# Side-chain changes in a minibinder directed at a Lacticaseibacillus N-acetyltransferase domain protein

A cysteine on an accessible β-strand marks the site considered here, on an N-acetyltransferase domain-containing protein from Lacticaseibacillus. The sequence used may represent a single domain of that protein.

Target sequence: MSTVWQIETGEMDETKTPHMMQPDEYDGFKTDLLHHAAVTLVACTDAGQVCGYITCHFAGPYASMRHQWVAGLAVSKMAQGEGIGRALIDAVKAEAAQQAVGKISFRVLASNTAAIGFYQHLGMTQEAHHRREFWLADQWQDEYQYALYVGV

Starting minibinder, 64 residues: MSDKDLINILGLSADKVIPINDDEDRIEVRAPYDDKYILRVRTVLRNKKKGLSVYKITLEKIER

Predicted starting complex, target first:
Amino acid sequence: MSTVWQIETGEMDETKTPHMMQPDEYDGFKTDLLHHAAVTLVACTDAGQVCGYITCHFAGPYASMRHQWVAGLAVSKMAQGEGIGRALIDAVKAEAAQQAVGKISFRVLASNTAAIGFYQHLGMTQEAHHRREFWLADQWQDEYQYALYVGV
Amino acid sequence: MSDKDLINILGLSADKVIPINDDEDRIEVRAPYDDKYILRVRTVLRNKKKGLSVYKITLEKIER
């Protein structure tokens, strides 16, 4: 299994993700990263160790939806607190600017307080609170949507 | 980034790696169905103080 897959699947629980990826989903994960994502960025140390990644997809298929990306961001537990998430966000903002994408959205479980704190620290705007978005561990879970804006 | 790092990162087999410049490699990869693809890896951010690089990964189908 690739090291990007290991970051996606490593030490996740129902407070952090609405879906815990299973081994039989690996090929679909690779296909999405390589063929379907509008942008895939990978952060590596000088030693060649993968420490995080971000993928972006257009918000939808219509022309009016192709100026916003919806992002998935993951940073390895060992590398958290080292500025990896900030570096990925800085890089993806530069990519959005080059491609005339003016908004990047991040969805997060309301229970994922570490990720929420990270988005707030970066000054992202909370645009939505989706109540009862997921049924996880025999309970309803809420979702927040955060966004950053690129350009004007 | 080395060929071994790319294979480990993405789980892909590389047929050939062609350096283009200091910030970009062109990597030919075998698709499952005789189609050929180019994997482009470009450095888009480098922080030497932290020993950190961010790479953009692009997969393109080879046209005749």

The cysteine is target C44. In the starting model, binder strand 4 pairs with the target backbone from T40 to D46, and its side chains reach toward the neighbouring helices. Binder helix 1 lies near the target's N-terminus. All structures and effects on binding described here come from structure prediction, not from experiment. Each step is made on, and compared with, the baseline, meaning the best design up to that point.

## 1. R26Y and K56P

With binder mutations R26Y and K56P, predicted binding is greatly reduced. No reliable arrangement of the complex emerges, so the new contacts cannot be read. Binder R26 is a loop residue with no consistent target contact, whereas K56, on strand 4, lies against target L41 and forms a salt bridge with target E95. Proline removes that charge and suits a β-strand poorly, making it the likelier cause, although the mutations are not tested separately. The starting design remains the baseline.

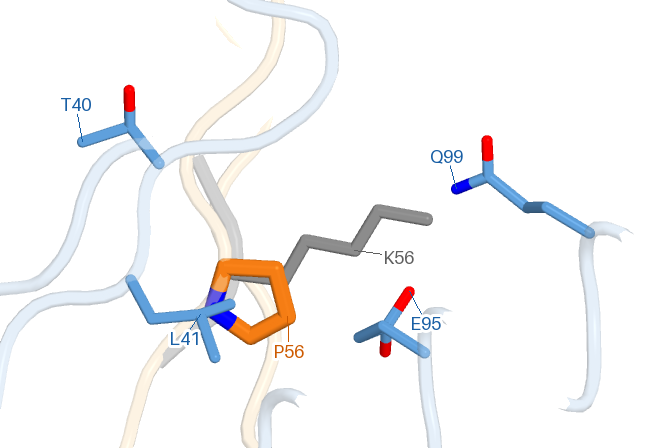
Binder K56P, with the old side chain in gray, the new one in orange, and target T40, L41, E95 and Q99 in blue. In every panel, a dashed line is a polar contact in that particular model; the text goes by what most predictions agree on, which may be fewer bonds.

## 2. L52V and K56Y

The strand 4 pair L52V and K56Y is predicted to be neutral. Valine keeps the leucine's contact with target I84. Tyrosine gives up the salt bridge but still rests against target L41 and E95, reaches V39, and hydrogen-bonds to Q99 and the A38 backbone. These additions may compensate for the lost charge. Neither mutation is kept.

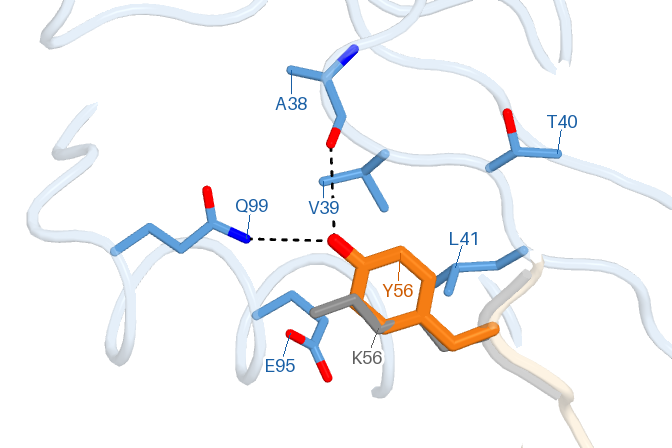
Binder K56Y among target A38, V39, T40, L41, E95 and Q99.

## 3. N47L and Y55F

Together, N47L and Y55F improve predicted binding. On strand 3, binder N47 has no regular partner, while leucine grazes target A87, and binder L45 now meets A87 too. A more apolar surface may suit this target helix. On strand 4, phenylalanine preserves the tyrosine's backbone bond to target V42 and its contact with C44. Neither mutation can be credited alone, and both enter the new baseline.

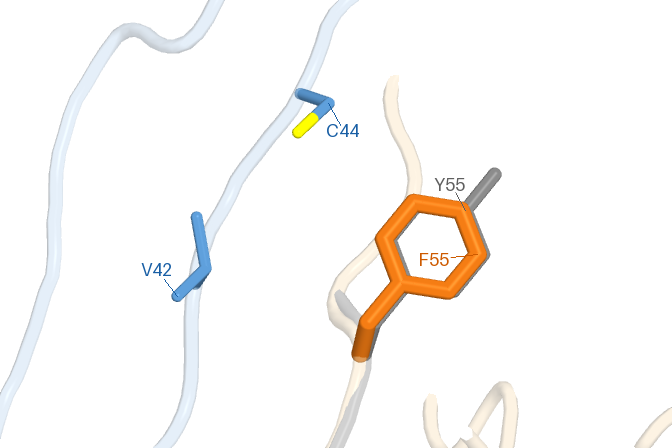
Binder Y55F beside target V42 and C44.

## 4. L52I and L59V

The combination of L52I and L59V is predicted to be deleterious. Both strand 4 positions keep their partners: target I84 for residue 52, and target L34 and H35 for residue 59. The contacts therefore do not explain the loss, although β-branched side chains may fit less closely than leucine. The baseline stands.

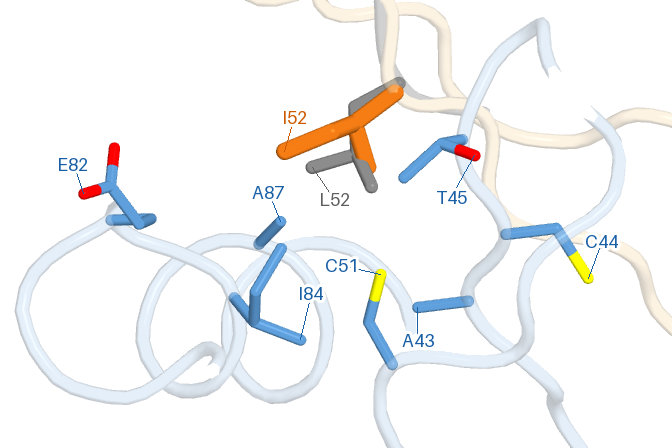
Binder L52I with target I84, A87 and the strand from A43 to T45.

## 5. S53F and I57M

S53F and I57M leave predicted binding unchanged. These strand 4 residues retain their backbone bonds to target C44 and T40, respectively. The longer, flexible methionine adds target M1 and L34 to the isoleucine's V42 contact. Elsewhere the binder gains contacts with target T3 and G48, but binder V54 loses target L88, so gains and losses may cancel. The pair is not adopted.

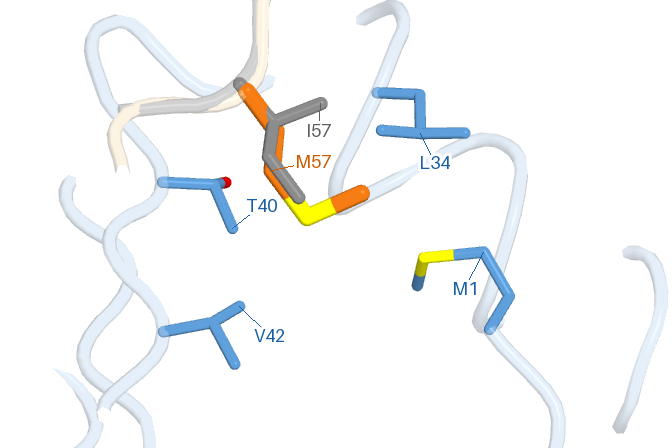
Binder I57M near target M1, L34, T40 and V42.

## 6. I9V and G51R

After I9V and G51R, predicted binding is sharply reduced. In the baseline, I9 of binder helix 1 nestles against target V42, C44 and V50, with a backbone bond to V4. Valine loses these contacts and only skims target S2 and T3. Arginine at binder position 51, on strand 4, keeps the backbone bond to target D46 and also leans against that residue. The loss of apolar burial at position 9 is a plausible cause, and both mutations are discarded.

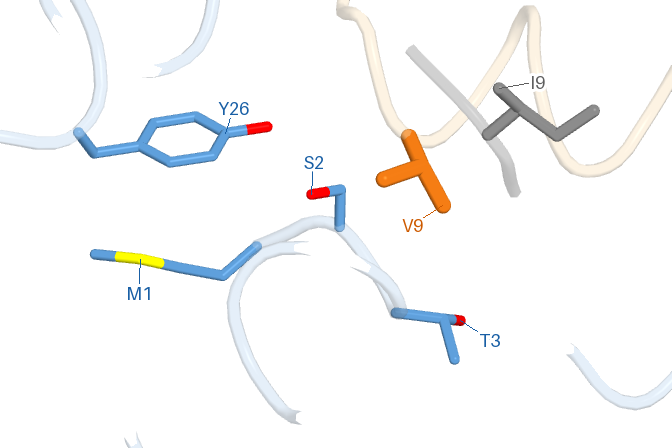
Binder I9V, with the old binder laid onto the new pose, and target M1, S2, T3 and Y26.

## 7. D5M and S53G

Introducing D5M and S53G reduces predicted binding. On helix 1, binder D5 only brushes target G48, whereas methionine lies against C44 and D46. Glycine preserves the serine's backbone bond to target C44. Since contacts are gained overall, they offer no clear explanation, though glycine's flexibility could destabilise the pairing strand. The baseline is retained.

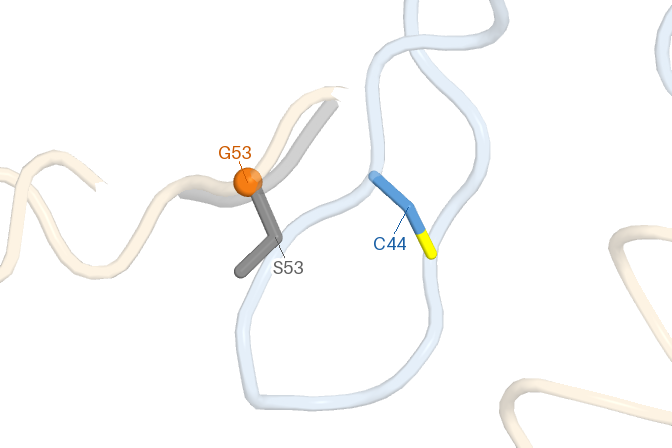
Binder S53G opposite target C44.

## 8. N8F and L59T

N8F with L59T is predicted to be deleterious. Helix 1 position 8 exchanges its contact with target M1 for a marginal one with T3. Threonine at binder position 59 stays against target H35 and hydrogen-bonds to the L34 backbone, but lacks the leucine's apolar contact with L34. The polar bond may be a poor substitute. Neither change is carried forward.

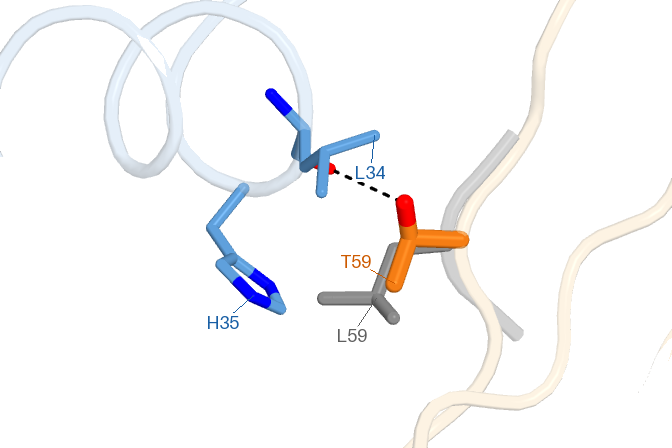
Binder L59T beside target L34 and H35.

## 9. D5Q and G51H

With D5Q and G51H, predicted binding is essentially unchanged. Where the aspartate hardly reaches target G48, glutamine contacts both C44 and G48 and hydrogen-bonds to the T45 backbone. Histidine keeps the glycine's backbone bond to target D46 and adds side-chain bonding and packing there. Extra contacts around this target loop thus need not bring an advantage, and the baseline stays.

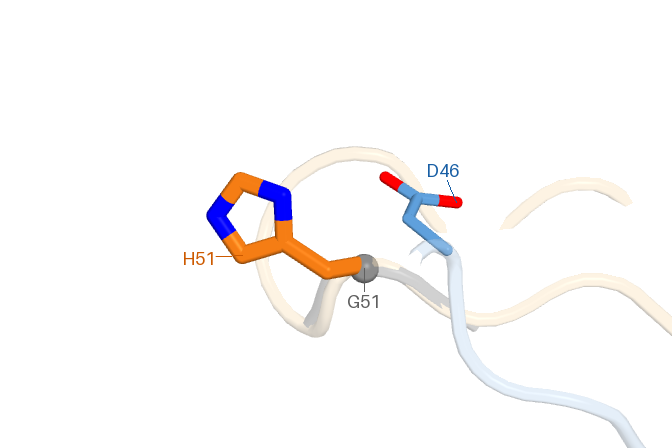
Binder G51H next to target D46.

## 10. L10V and L59Q

The mutations L10V and L59Q reduce predicted binding. Binder L10, on helix 1, hydrogen-bonds through its backbone to target Y26, while valine makes only a glancing contact with target K30. Glutamine at binder position 59 remains against target H35 and hydrogen-bonds to it, but leaves L34. Either loss could matter, and the pair is dropped.

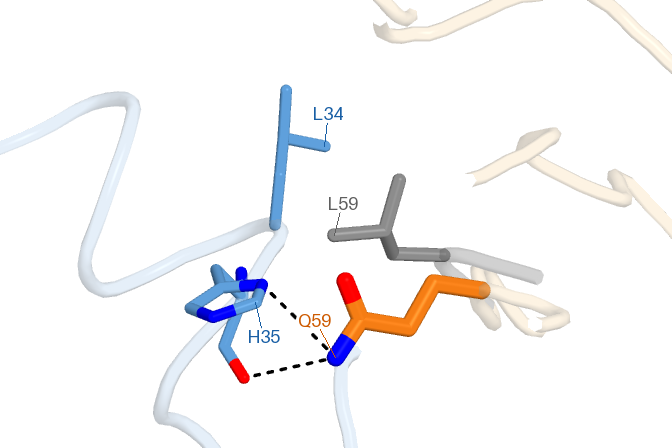
Binder L59Q with target L34 and H35.

## 11. L12A and I62L

Two loop mutations, L12A and I62L, are predicted to be deleterious. Binder L12 lightly touches target K30 and L34, and binder I62 does the same to target H35. Neither replacement holds a consistent contact. These peripheral residues may help cover the target helix, but binder L10 and L39 now meet target L34, so the explanation is uncertain. The baseline does not change.

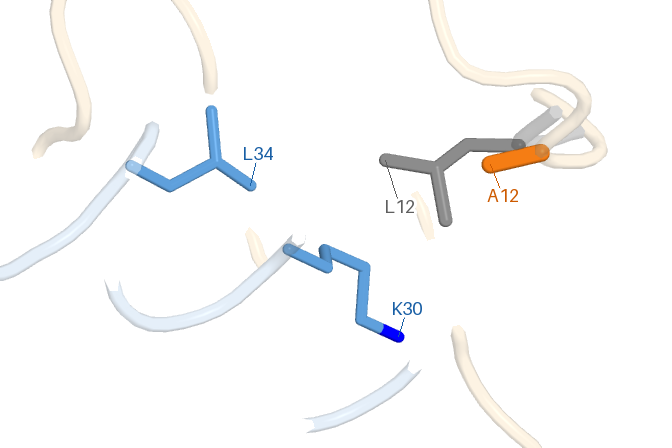
Binder L12A near target K30 and L34.

## 12. L52V and L59E

When L52V accompanies L59E, predicted binding is reduced. Valine again maintains the contact with target I84. Glutamate behaves like the earlier glutamine, bonding to target H35 while losing L34. Because L52V belongs to a neutral pair in step 2, suspicion falls on the charged residue at position 59, although the backgrounds differ. Both mutations are set aside.

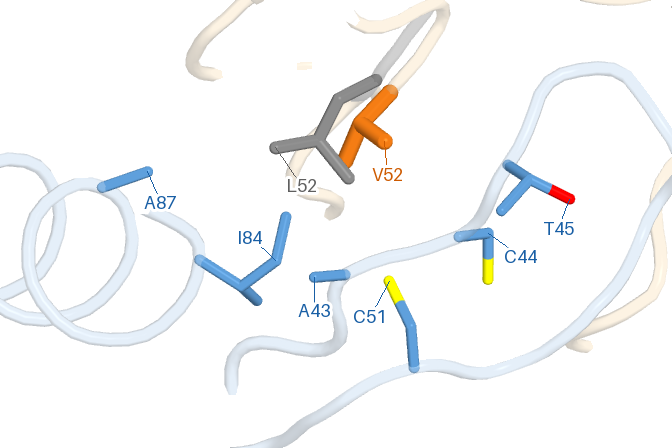
Binder L52V among target A43, C44, T45, C51, I84 and A87.

## 13. I9R and S53N

I9R and S53N are predicted to be deleterious together. Arginine still touches target V50 and hydrogen-bonds to the G48 backbone, but forfeits the isoleucine's contacts with V4, V42 and C44. Asparagine keeps the backbone pairing with target C44 and adds a bond to D46. The binder also shifts, and its V54 loses target L88. As in step 6, this apolar patch appears to prefer isoleucine. The baseline is kept.

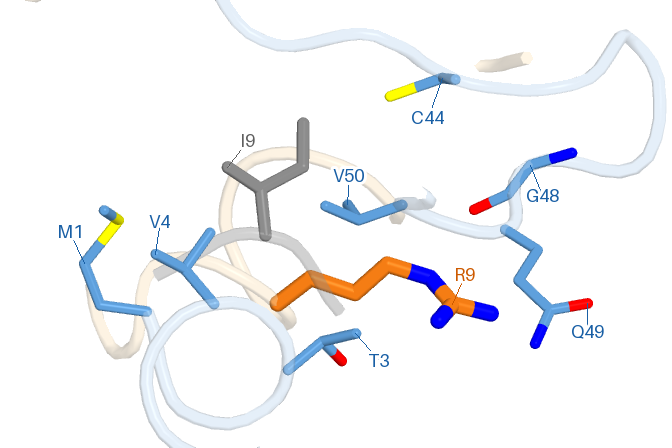
Binder I9R with target V4, C44, G48, V50 and their neighbours.

## 14. L12Y and L59A

Combining L12Y with L59A reduces predicted binding. Tyrosine turns the loop's faint contacts with target K30 and L34 into fuller ones, while alanine retains target L34 but no longer reaches H35. Smaller, polar and charged replacements of binder L59 have all accompanied a loss. This suggests that leucine's length and apolar shape both count, though a second mutation is always present. The pair is rejected.

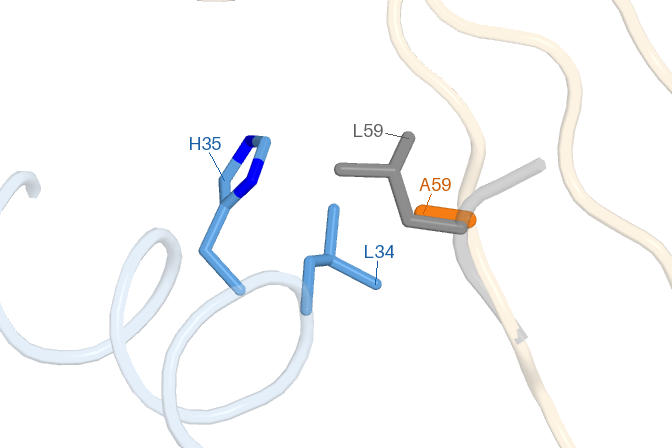
Binder L59A facing target L34 and H35.

## 15. R42K and S53F

R42K paired with S53F is predicted to be deleterious. Binder R42, on strand 3, forms a salt bridge with target E95, whereas lysine finds no stable partner. Phenylalanine keeps the backbone bond to target C44 and rests against D46. Since S53F is tolerated alongside I57M in step 5, the lost bridge is the likelier cause, perhaps because it needs arginine's reach and broad guanidinium group. The baseline holds.

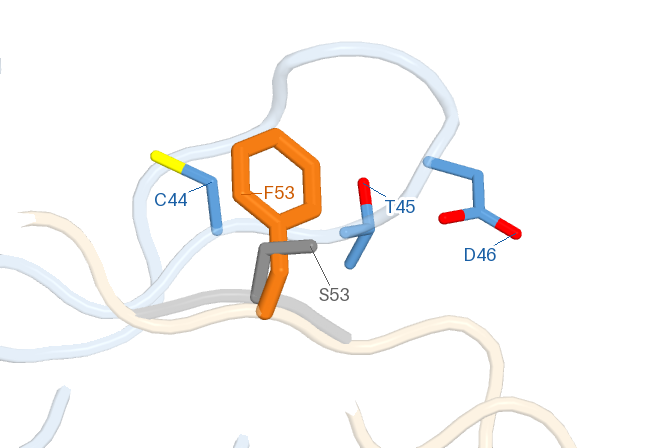
Binder S53F alongside target C44, T45 and D46.

## 16. P32E and F55Y

P32E and F55Y are predicted to be beneficial. Position 32, on binder strand 2, has no persistent target contact as either residue. The restored tyrosine meets target V42 and C44 just as phenylalanine does. The gains appear on helix 1, where binder I9 engages target T3 and G48 and binder L10 forms a backbone bond with target M1. The effect may be indirect, since the mutated residues' own contacts do not explain it. This design becomes the baseline.

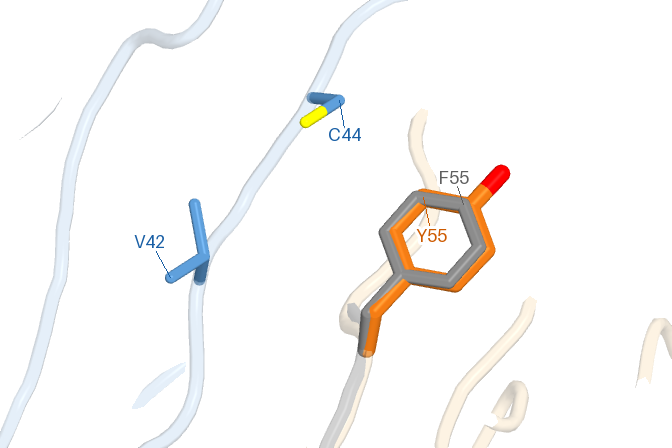
Binder F55Y beside target V42 and C44.

## 17. G51T and K56N

With G51T and K56N, predicted binding is reduced relative to the new baseline. Threonine preserves the backbone bond to target D46. The shorter, uncharged asparagine still meets target L41 but loses E95, which both lysine and the tolerated tyrosine reach. That gap may explain the result, although binder L10 also loses its bond to target T3. Neither mutation is retained.

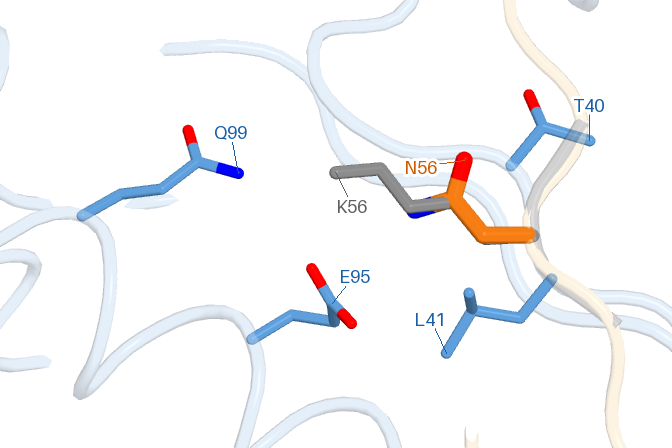
Binder K56N near target T40, L41, E95 and Q99.

## 18. L10A and Y55S

Shortening two side chains through L10A and Y55S is predicted to be deleterious. Binder L10 in this baseline covers target V42 and bonds through its backbone to target M1 and T3, while alanine merely grazes K30. Serine keeps the strand pairing with target V42 but loses the ring's contact with C44. Binder I9 and G11 also lose bonds to the target's N-terminus, suggesting that bulk here helps seat helix 1. The baseline remains.

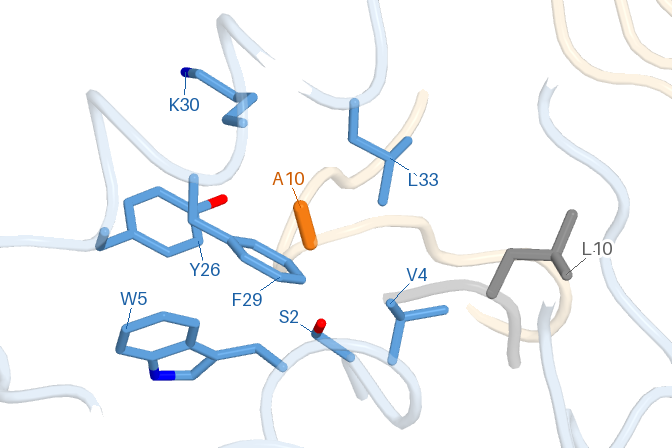
Binder L10A, with the old binder laid onto the new pose, and target residues including S2, V4, Y26 and K30.

## 19. G11Y and S53W

G11Y together with S53W reduces predicted binding. Binder G11, in the loop after helix 1, makes a backbone bond with target M1, whereas tyrosine lies against target Y26 instead. Binder L10 and L12 also lose contacts with the target's N-terminus. Tryptophan keeps the backbone bond to target C44 and adds a hydrogen bond to D46. Glycine may allow a close approach that tyrosine prevents, and the pair is not kept.

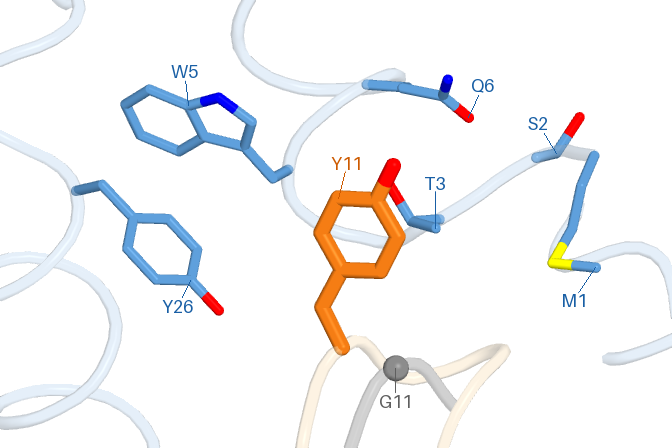
Binder G11Y with target M1, S2, T3, W5, Q6 and Y26.

## The resulting design and the preferences of the site

The best design overall is that of step 16, whose predicted binding is improved over the start and whose interface is modelled with confidence. It carries P32E and N47L, position 55 having returned to tyrosine.

Final sequence: MSDKDLINILGLSADKVIPINDDEDRIEVRAEYDDKYILRVRTVLRLKKKGLSVYKITLEKIER

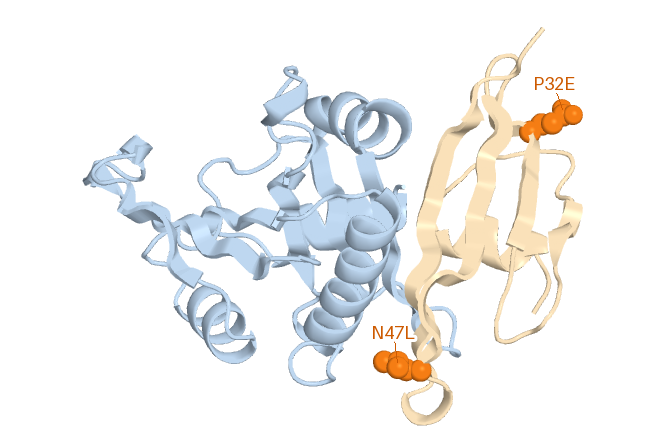
The final complex, with the target in pale blue, the binder in pale orange, and the side chains that differ from the start as orange spheres.

Because mutations come in pairs, preferences at single positions remain inferences. The predictions favour a binder strand whose residues 51, 53, 55 and 57 pair with the backbone of target D46, C44, V42 and T40. Apolar side chains accompany this pairing: binder L52 against target I84, V54 against L41, A87, L88 and A91, an aromatic residue 55 against C44, I57 against V42, and L59 across L34 and H35. Near target E95, they favour arginine at binder position 42 and a long side chain, lysine or tyrosine, at 56. They also favour binder I9, L10 and G11 beside the target's N-terminus, and leucines at 45 and 47 near target A87. Binder E32 is retained without an evident interface role.

The changes to avoid, on these predictions, are proline at position 56 or glycine at 53 within the pairing strand, smaller or polar residues at 9 and 59, truncation at 10 or 55, a bulky residue at 11, and side chains at 42 or 56 that fall short of target E95. Added contacts around target D46 bring no predicted gain in the combinations tried, so preserving the strand pairing and its apolar cover appears to matter more.